User: Which surface of ribosomal protein L7Ae/L30e/S12e/Gadd45, from Peptococcaceae, does this nanobody cover?

Target: MLQPMYQLLGLACRAGKLVSGDLAVKDAVAGGKGKLLLIAGDCSERTSNNFKQLALKYKIPLLECSTKADLGGSIGKTPRSVAVVIGDDFAQGVLKAAENGGVSVVKL

Starting nanobody: EVQLVESGGGLVQAGGSLRLSCVASGIINNLNLMAWYRQPPGNERDWVATIFQDLTFYADSVKGRFTVSRDNAKNTLYLQMNSLEPEDTATYYCWDVLKRIWGQGTLVTVSS

Structure prediction before any mutation:
């Protein structure tokens, strides 16, 4: 289990460097603030495809988390399909933790 | 059984520096994801800094003044605190994030 990745996501949220939810994520990305996208592995195919296209358009790395419950729980919220990290340092940390746990950036 | 013991706290004048230590007792060779928190008098614990491998993260209020580091050979986590302000007065705790172990704390008092 990628426990360090989820711990760093929670820290990013508490530090004000993560937003979640479809609209908030789209707004942050369109505003040039998105540094790392996260999608839940159990979100709908439509949602997954929409945010993969968003990541491709704005050249933002994307990670696939295990579930909506895990993603939401890591940031102290109800299940979430999507989140974006808006701090460079936190994005670097989350990426490193994912890599160490054997999770690679989704190839687009 | 692993325990964390903080030390290095004390009384210091504003503008001064202190170096806190957190020694992991027992057989612990991996201080891979560690944090410092502080609890000001009468308040909740606030996050200060986190170290993950070679990466460090800081609360905005301490960024540029505090530095977290680690010496794996000594099983010790450090917090170098510079340019201390009275608002930094608190009991400082180290936290092993993955094992969920708190230290017992060391008091830092910054006088004006």
């Amino acid at each position: 289990m990628l426990q360090p990745m989820y711990q760093l996501l929670g820290l990013a949220c508490r530090a004000g460097k993560l937003v979640s939810g479809d609209l908030a994520v789209k707004d942050a990305v369109a505003g040039g603030k998105g540094k790392l996208l996260l999608i839940a592995g159990d979100c709908s195919e439509r949602t997954s495809n929409n945010f993969k296209q968003l990541a491709l358009k704005y050249k933002i790395p994307l990670l696939e988390c295990s579930t909506k419950a895990d993603l939401g729980g890591s940031i102290g919220k109800t299940p979430r399909s999507v989140a974006v990290v808006i701090g460079d340092d936190f994005a670097q940390g989350v990426l490193k933790a994912a890599e160490n746990g054997g999770v690679s950036v989704v190839k687009l | 059984e692993v325990q964390l013991v903080e030390s290095g706290g004390g009384l210091v004048q504003a503008g001064g520096s202190l170096r806190l230590s957190c020694v992991a007792s027992g057989i612990i060779n991996n201080l891979n994801l560690m944090a410092w928190y502080r609890q000001p008098p009468g308040n909740e614990r606030d996050w200060v800094a986190t170290i993950f491998q070679d990466l460090t993260f800081y609360a905005d209020s301490v960024k540029g003044r505090f530095t977290v580091s680690r010496d794996n050979a000594k099983n010790t986590l450090y917090l170098q605190m510079n340019s201390l302000e009275p608002e930094d007065t608190a009991t400082y705790y180290c936290w092993d994030v993955l094992k969920r172990i708190w230290g017992q704390g060391t008091l830092v008092t910054v006088s004006s």

Reply: It covers a helical face formed near the target's two ends, with hydrophobic Pro4, Leu8, Leu11 and Phe90 beside polar Gln3, Gln7, Asp89, Gln92, Lys96 and Asn100. The nanobody uses mainly CDR2, helped by CDR1, CDR3 and framework Trp47. Every structure and binding effect here is computed, not measured. Numbering is sequential along each chain, not by an antibody scheme.

User: With the starting nanobody as the reference, what does L55H do in CDR2?

Reply: The modelled interaction gets much weaker. Leu55 rests against the target's Gln92 and Lys96, whereas His55, in a different binding pose, hydrogen-bonds to Asp89 and touches Phe90. The smaller, more polar side chain may suit the original spot poorly.

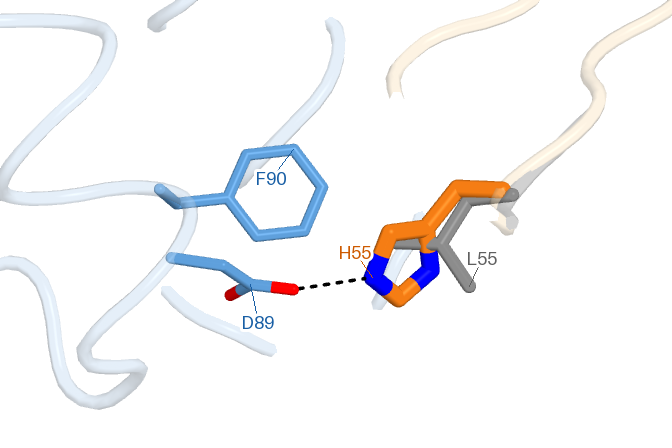
L55H near target Asp89 and Phe90, with the old binder laid onto the new pose, the old side chain gray, the new orange and target residues blue. Only one of the repeated predictions is pictured each time, with dashes for its possible hydrogen bonds; only those that persist from model to model count as bonds in the text.

User: What about D54K/V97R?

Reply: This design is far inferior by the score, with no reliable pose. Asp54 forms a salt bridge with target Lys96, and CDR3's Val97 touches target Gln7. Charge repulsion at 54 or crowding at 97 could be responsible.

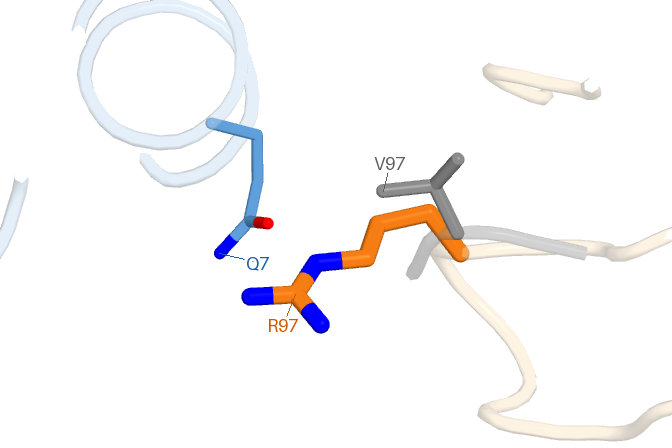
V97R near target Gln7, with the variant laid onto the earlier pose.

User: And L55F?

Reply: It is predicted to strengthen binding and becomes the reference. Phe55 keeps leucine's contacts with target Gln92 and Lys96 and adds Gly93. Glycine has no side chain, so a flat ring can plausibly lie close to the helix there. The gain comes despite losing the Asp54 salt bridge and the binder's Gln53 hydrogen bond to target Asn100.

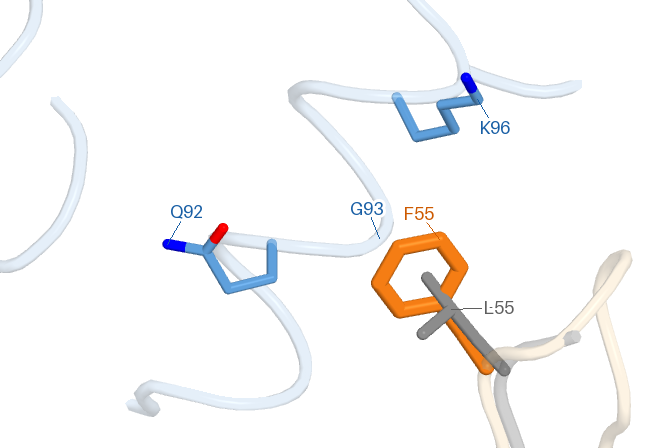
L55F beside target Gln92, Gly93 and Lys96.

User: How does L33P/F57W fare?

Reply: The modelled interaction becomes far weaker, and the pose is uncertain. CDR1's Leu33 touches target Pro4, while CDR2's Phe57 sits against Leu8, Asp89 and Phe90. Proline may distort the backbone, or tryptophan may be too bulky.

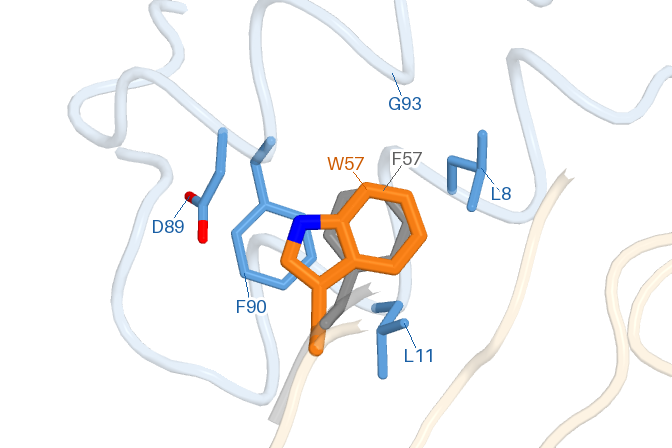
F57W among target Leu8, Leu11, Asp89, Phe90 and Gly93.

User: What happens with F55P/L98F?

Reply: The pair is predicted to weaken binding greatly, leaving no dependable pose. It removes the ring over target Gly93 and enlarges CDR3's Leu98, which meets target Gln3. Either could be at fault.

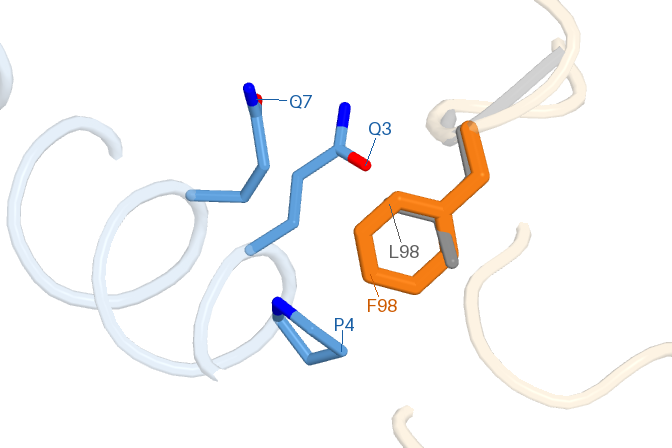
L98F near target Gln3, Pro4 and Gln7, with the variant laid onto the earlier pose.

User: And F57P?

Reply: It is far inferior by the score and has no trustworthy pose. Proline probably cannot reach target Leu8 and Phe90 as phenylalanine does, and it also constrains the backbone.

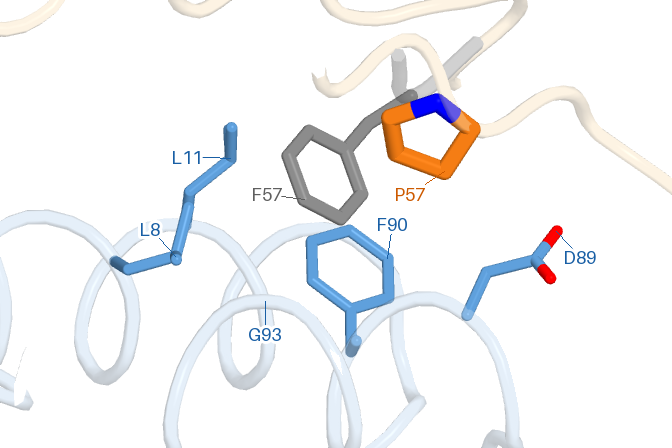
F57P with target Leu8, Leu11, Asp89, Phe90 and Gly93.

User: What does F57I do?

Reply: The modelled interaction gets much weaker. Ile57 retains target Phe90 but loses Leu8 and Asp89, and the binder's Thr50 loses target Leu11. The Asp54 salt bridge returns without making up the difference. Hydrophobicity alone seems insufficient at 57, where the ring's shape and reach probably matter.

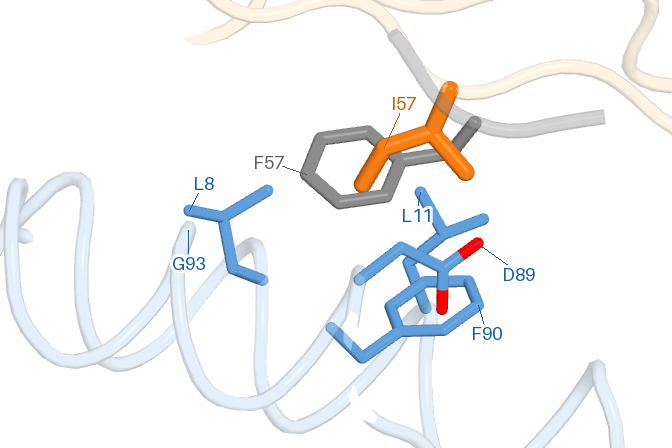
F57I beside target Leu8, Leu11, Asp89, Phe90 and Gly93.

User: How about D54G/F57A?

Reply: Binding is predicted to weaken sharply, and no clear pose emerges. Asp54 has no steady target contact in the reference, so losing the Phe57 ring is the likelier cause, though glycine could also loosen the loop.

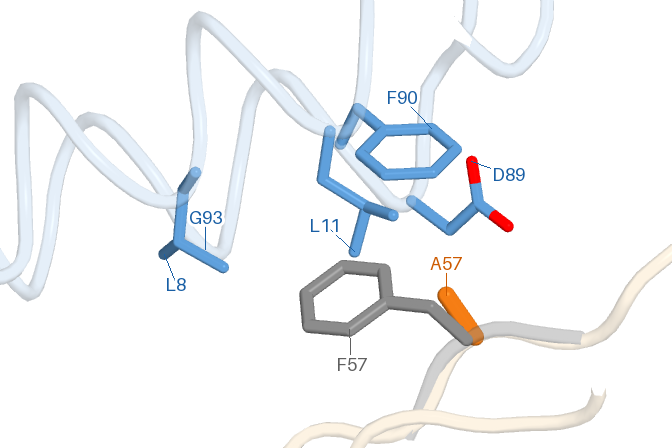
F57A near target Leu8, Leu11, Asp89, Phe90 and Gly93, with the variant laid onto the earlier pose.

User: What comes of F52Y/Q53E in CDR2?

Reply: This design is superior by the score, so both substitutions join Phe55 in the reference. Tyr52 preserves phenylalanine's packing against target Pro4, Leu8, Lys96 and Ala97, and adds a hydrogen bond to Asn100. Glu53 touches Lys96, as glutamine does, and also hydrogen-bonds to Asn100. Its negative charge may suit the nearby lysine, but neither substitution can be credited separately.

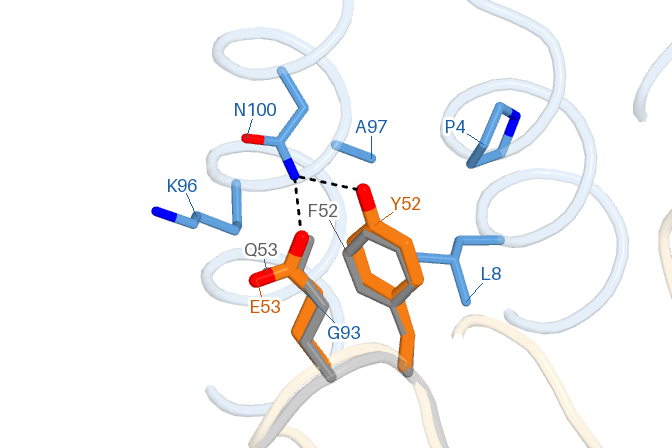
F52Y/Q53E with target Pro4, Leu8, Gly93, Lys96, Ala97 and Asn100.

User: And Y52E/V97N?

Reply: The modelled interaction gets far weaker, with no credible pose. A charge replaces the ring against target Pro4, Leu8 and Ala97, and an amide replaces the valine against Gln7. Both remove nonpolar surface, so either may contribute.

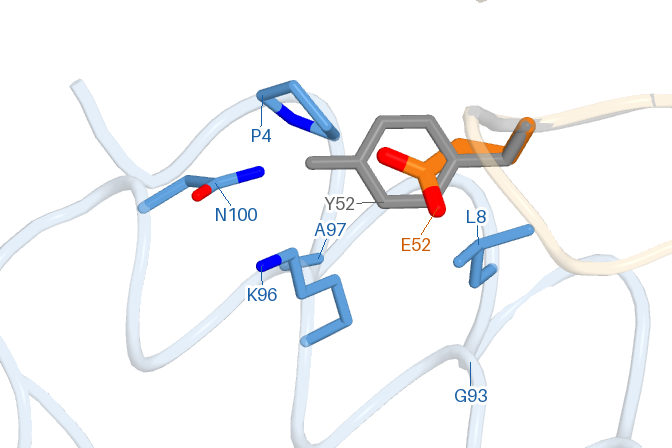
Y52E near target Pro4, Leu8, Gly93, Lys96, Ala97 and Asn100, with the variant laid onto the earlier pose.

User: What does R100H do in the binder's CDR3?

Reply: It is predicted to weaken binding. Neither arginine nor histidine touches the target steadily. Elsewhere, Phe57 trades target Asp89 for Leu11, and Leu98 gains target Pro4, but these shifts do not clearly explain the loss.

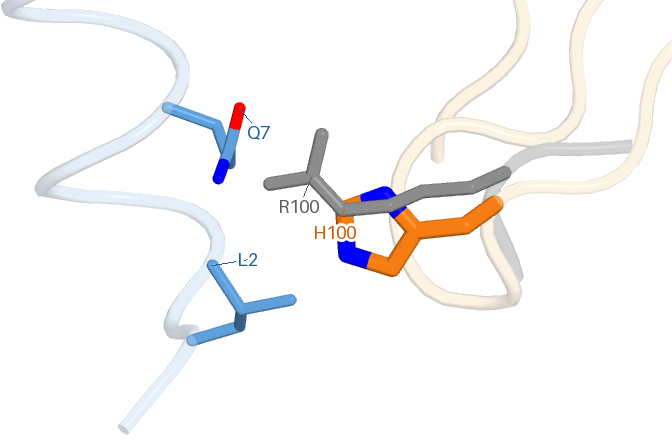
R100H with target Leu2 and Gln7.

User: How does F55Y compare?

Reply: It is about level by the score, and the reference keeps Phe55. Tyrosine covers the same target residues, Gln92, Gly93 and Lys96, suggesting that the ring does the work and the hydroxyl adds little.

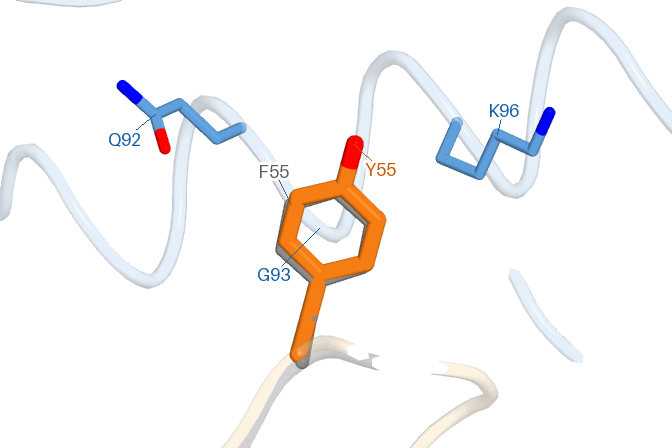
F55Y beside target Gln92, Gly93 and Lys96.

User: And F57N?

Reply: The modelled interaction is much weaker, and the pose becomes unreliable. A short, polar amide is probably a poor replacement for a ring against target Leu8 and Phe90.

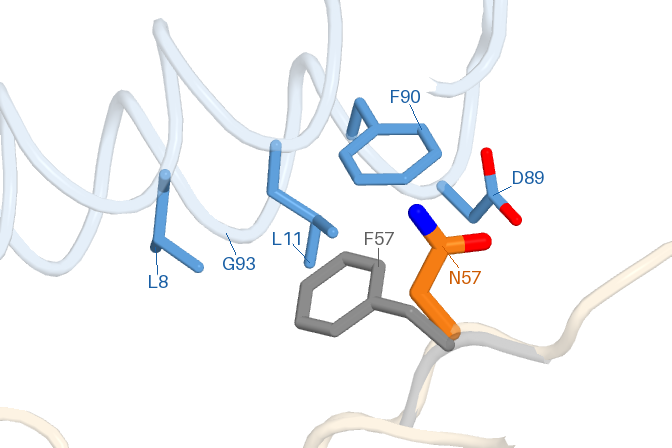
F57N near target Leu8, Leu11, Asp89, Phe90 and Gly93, with the variant laid onto the earlier pose.

User: What about T50F/L98T?

Reply: The design is far inferior by the score. In CDR2, Phe50 adds target Leu8 to threonine's Leu11 contact, and the binder's Trp47 gains target Ala15. At position 98, threonine meets target Met1 in place of Gln3. Extra contacts evidently do not guarantee a better fit, and the two substitutions' effects cannot be separated.

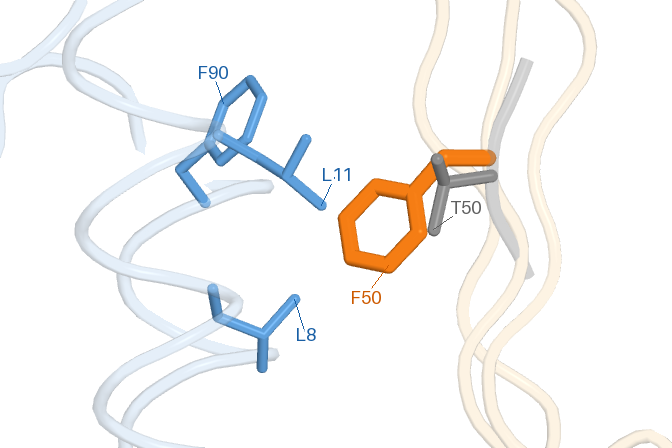
T50F with target Leu8, Leu11 and Phe90.

User: What happens with Y52L?

Reply: It is predicted to weaken binding severely, and no convincing pose remains. Leucine cannot make tyrosine's hydrogen bond to target Asn100. Since phenylalanine also lacks that bond yet holds a pose in earlier designs, the ring spanning target Pro4, Leu8, Lys96 and Ala97 is probably the greater loss.

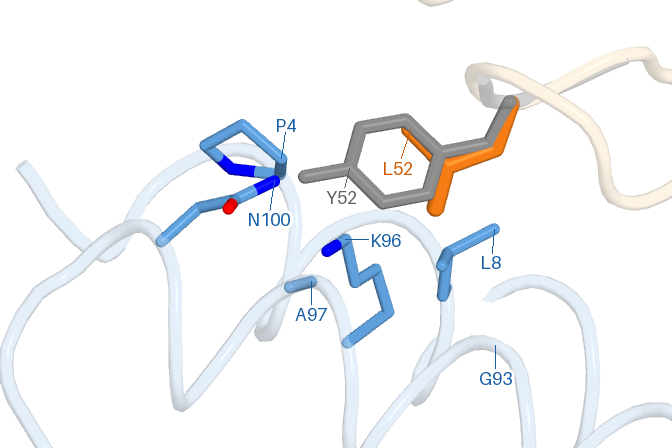
Y52L near target Pro4, Leu8, Gly93, Lys96, Ala97 and Asn100, with the variant laid onto the earlier pose.

User: And L98V?

Reply: The modelled interaction gets much weaker. Leucine rests on target Gln3, which the shorter valine only grazes. Reach may matter here, or branching near the backbone may disturb CDR3.

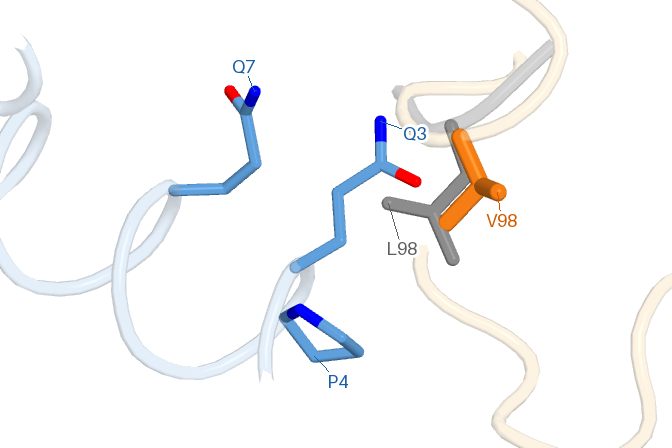
L98V beside target Gln3, Pro4 and Gln7.

User: How does F55G/L98W fare?

Reply: It is far inferior by the score, without a dependable pose. Glycine removes the ring lying on target Gln92, Gly93 and Lys96, while tryptophan may crowd the area around Gln3. Their shares of the loss are unknown.

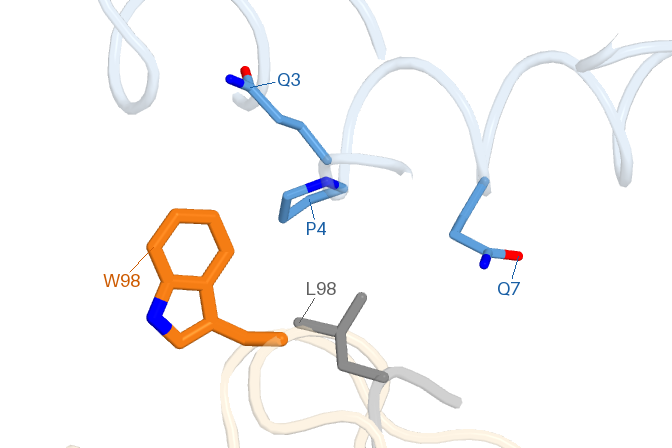
L98W with target Gln3, Pro4 and Gln7.

User: Which design is best overall?

Reply: The one carrying F52Y/Q53E/L55F, which is far superior to the start by the score and has a confidently predicted interface.

Final nanobody: EVQLVESGGGLVQAGGSLRLSCVASGIINNLNLMAWYRQPPGNERDWVATIYEDFTFYADSVKGRFTVSRDNAKNTLYLQMNSLEPEDTATYYCWDVLKRIWGQGTLVTVSS

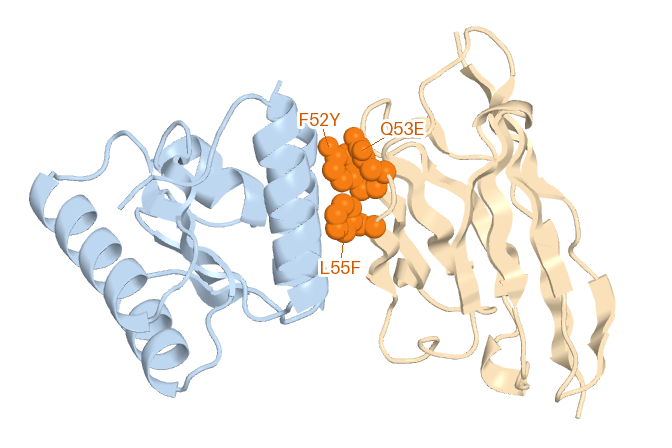
The whole final complex, with the target pale blue, the binder pale orange and side chains that differ from the start as orange spheres.

User: What does this target want from a binder?

Reply: The predictions favor three aromatic rings in CDR2. Tyr52 spans target Pro4, Leu8, Lys96 and Ala97. Phenylalanine or tyrosine at 55 lies over Gln92, Gly93 and Lys96. Phe57 meets Leu8, Asp89 and Phe90, and no replacement tried matches it. At the polar edge, the binder's Tyr52 and Glu53 are favored as a pair, both hydrogen-bonding to target Asn100, while the Asp54 salt bridge appears dispensable.

Around this core, the favored design keeps Trp47 and Thr50 on target Leu11, Leu33 on Pro4 and Gln7, Val97 on Gln7, and Leu98 on Gln3. The predictions argue against losing the rings at 52 and 57, placing histidine at 55 or 100, or shortening Leu98 to valine. Larger side chains at 50, 57, 97 and 98 appear only in poorly scoring pairs, so the case against them is less certain.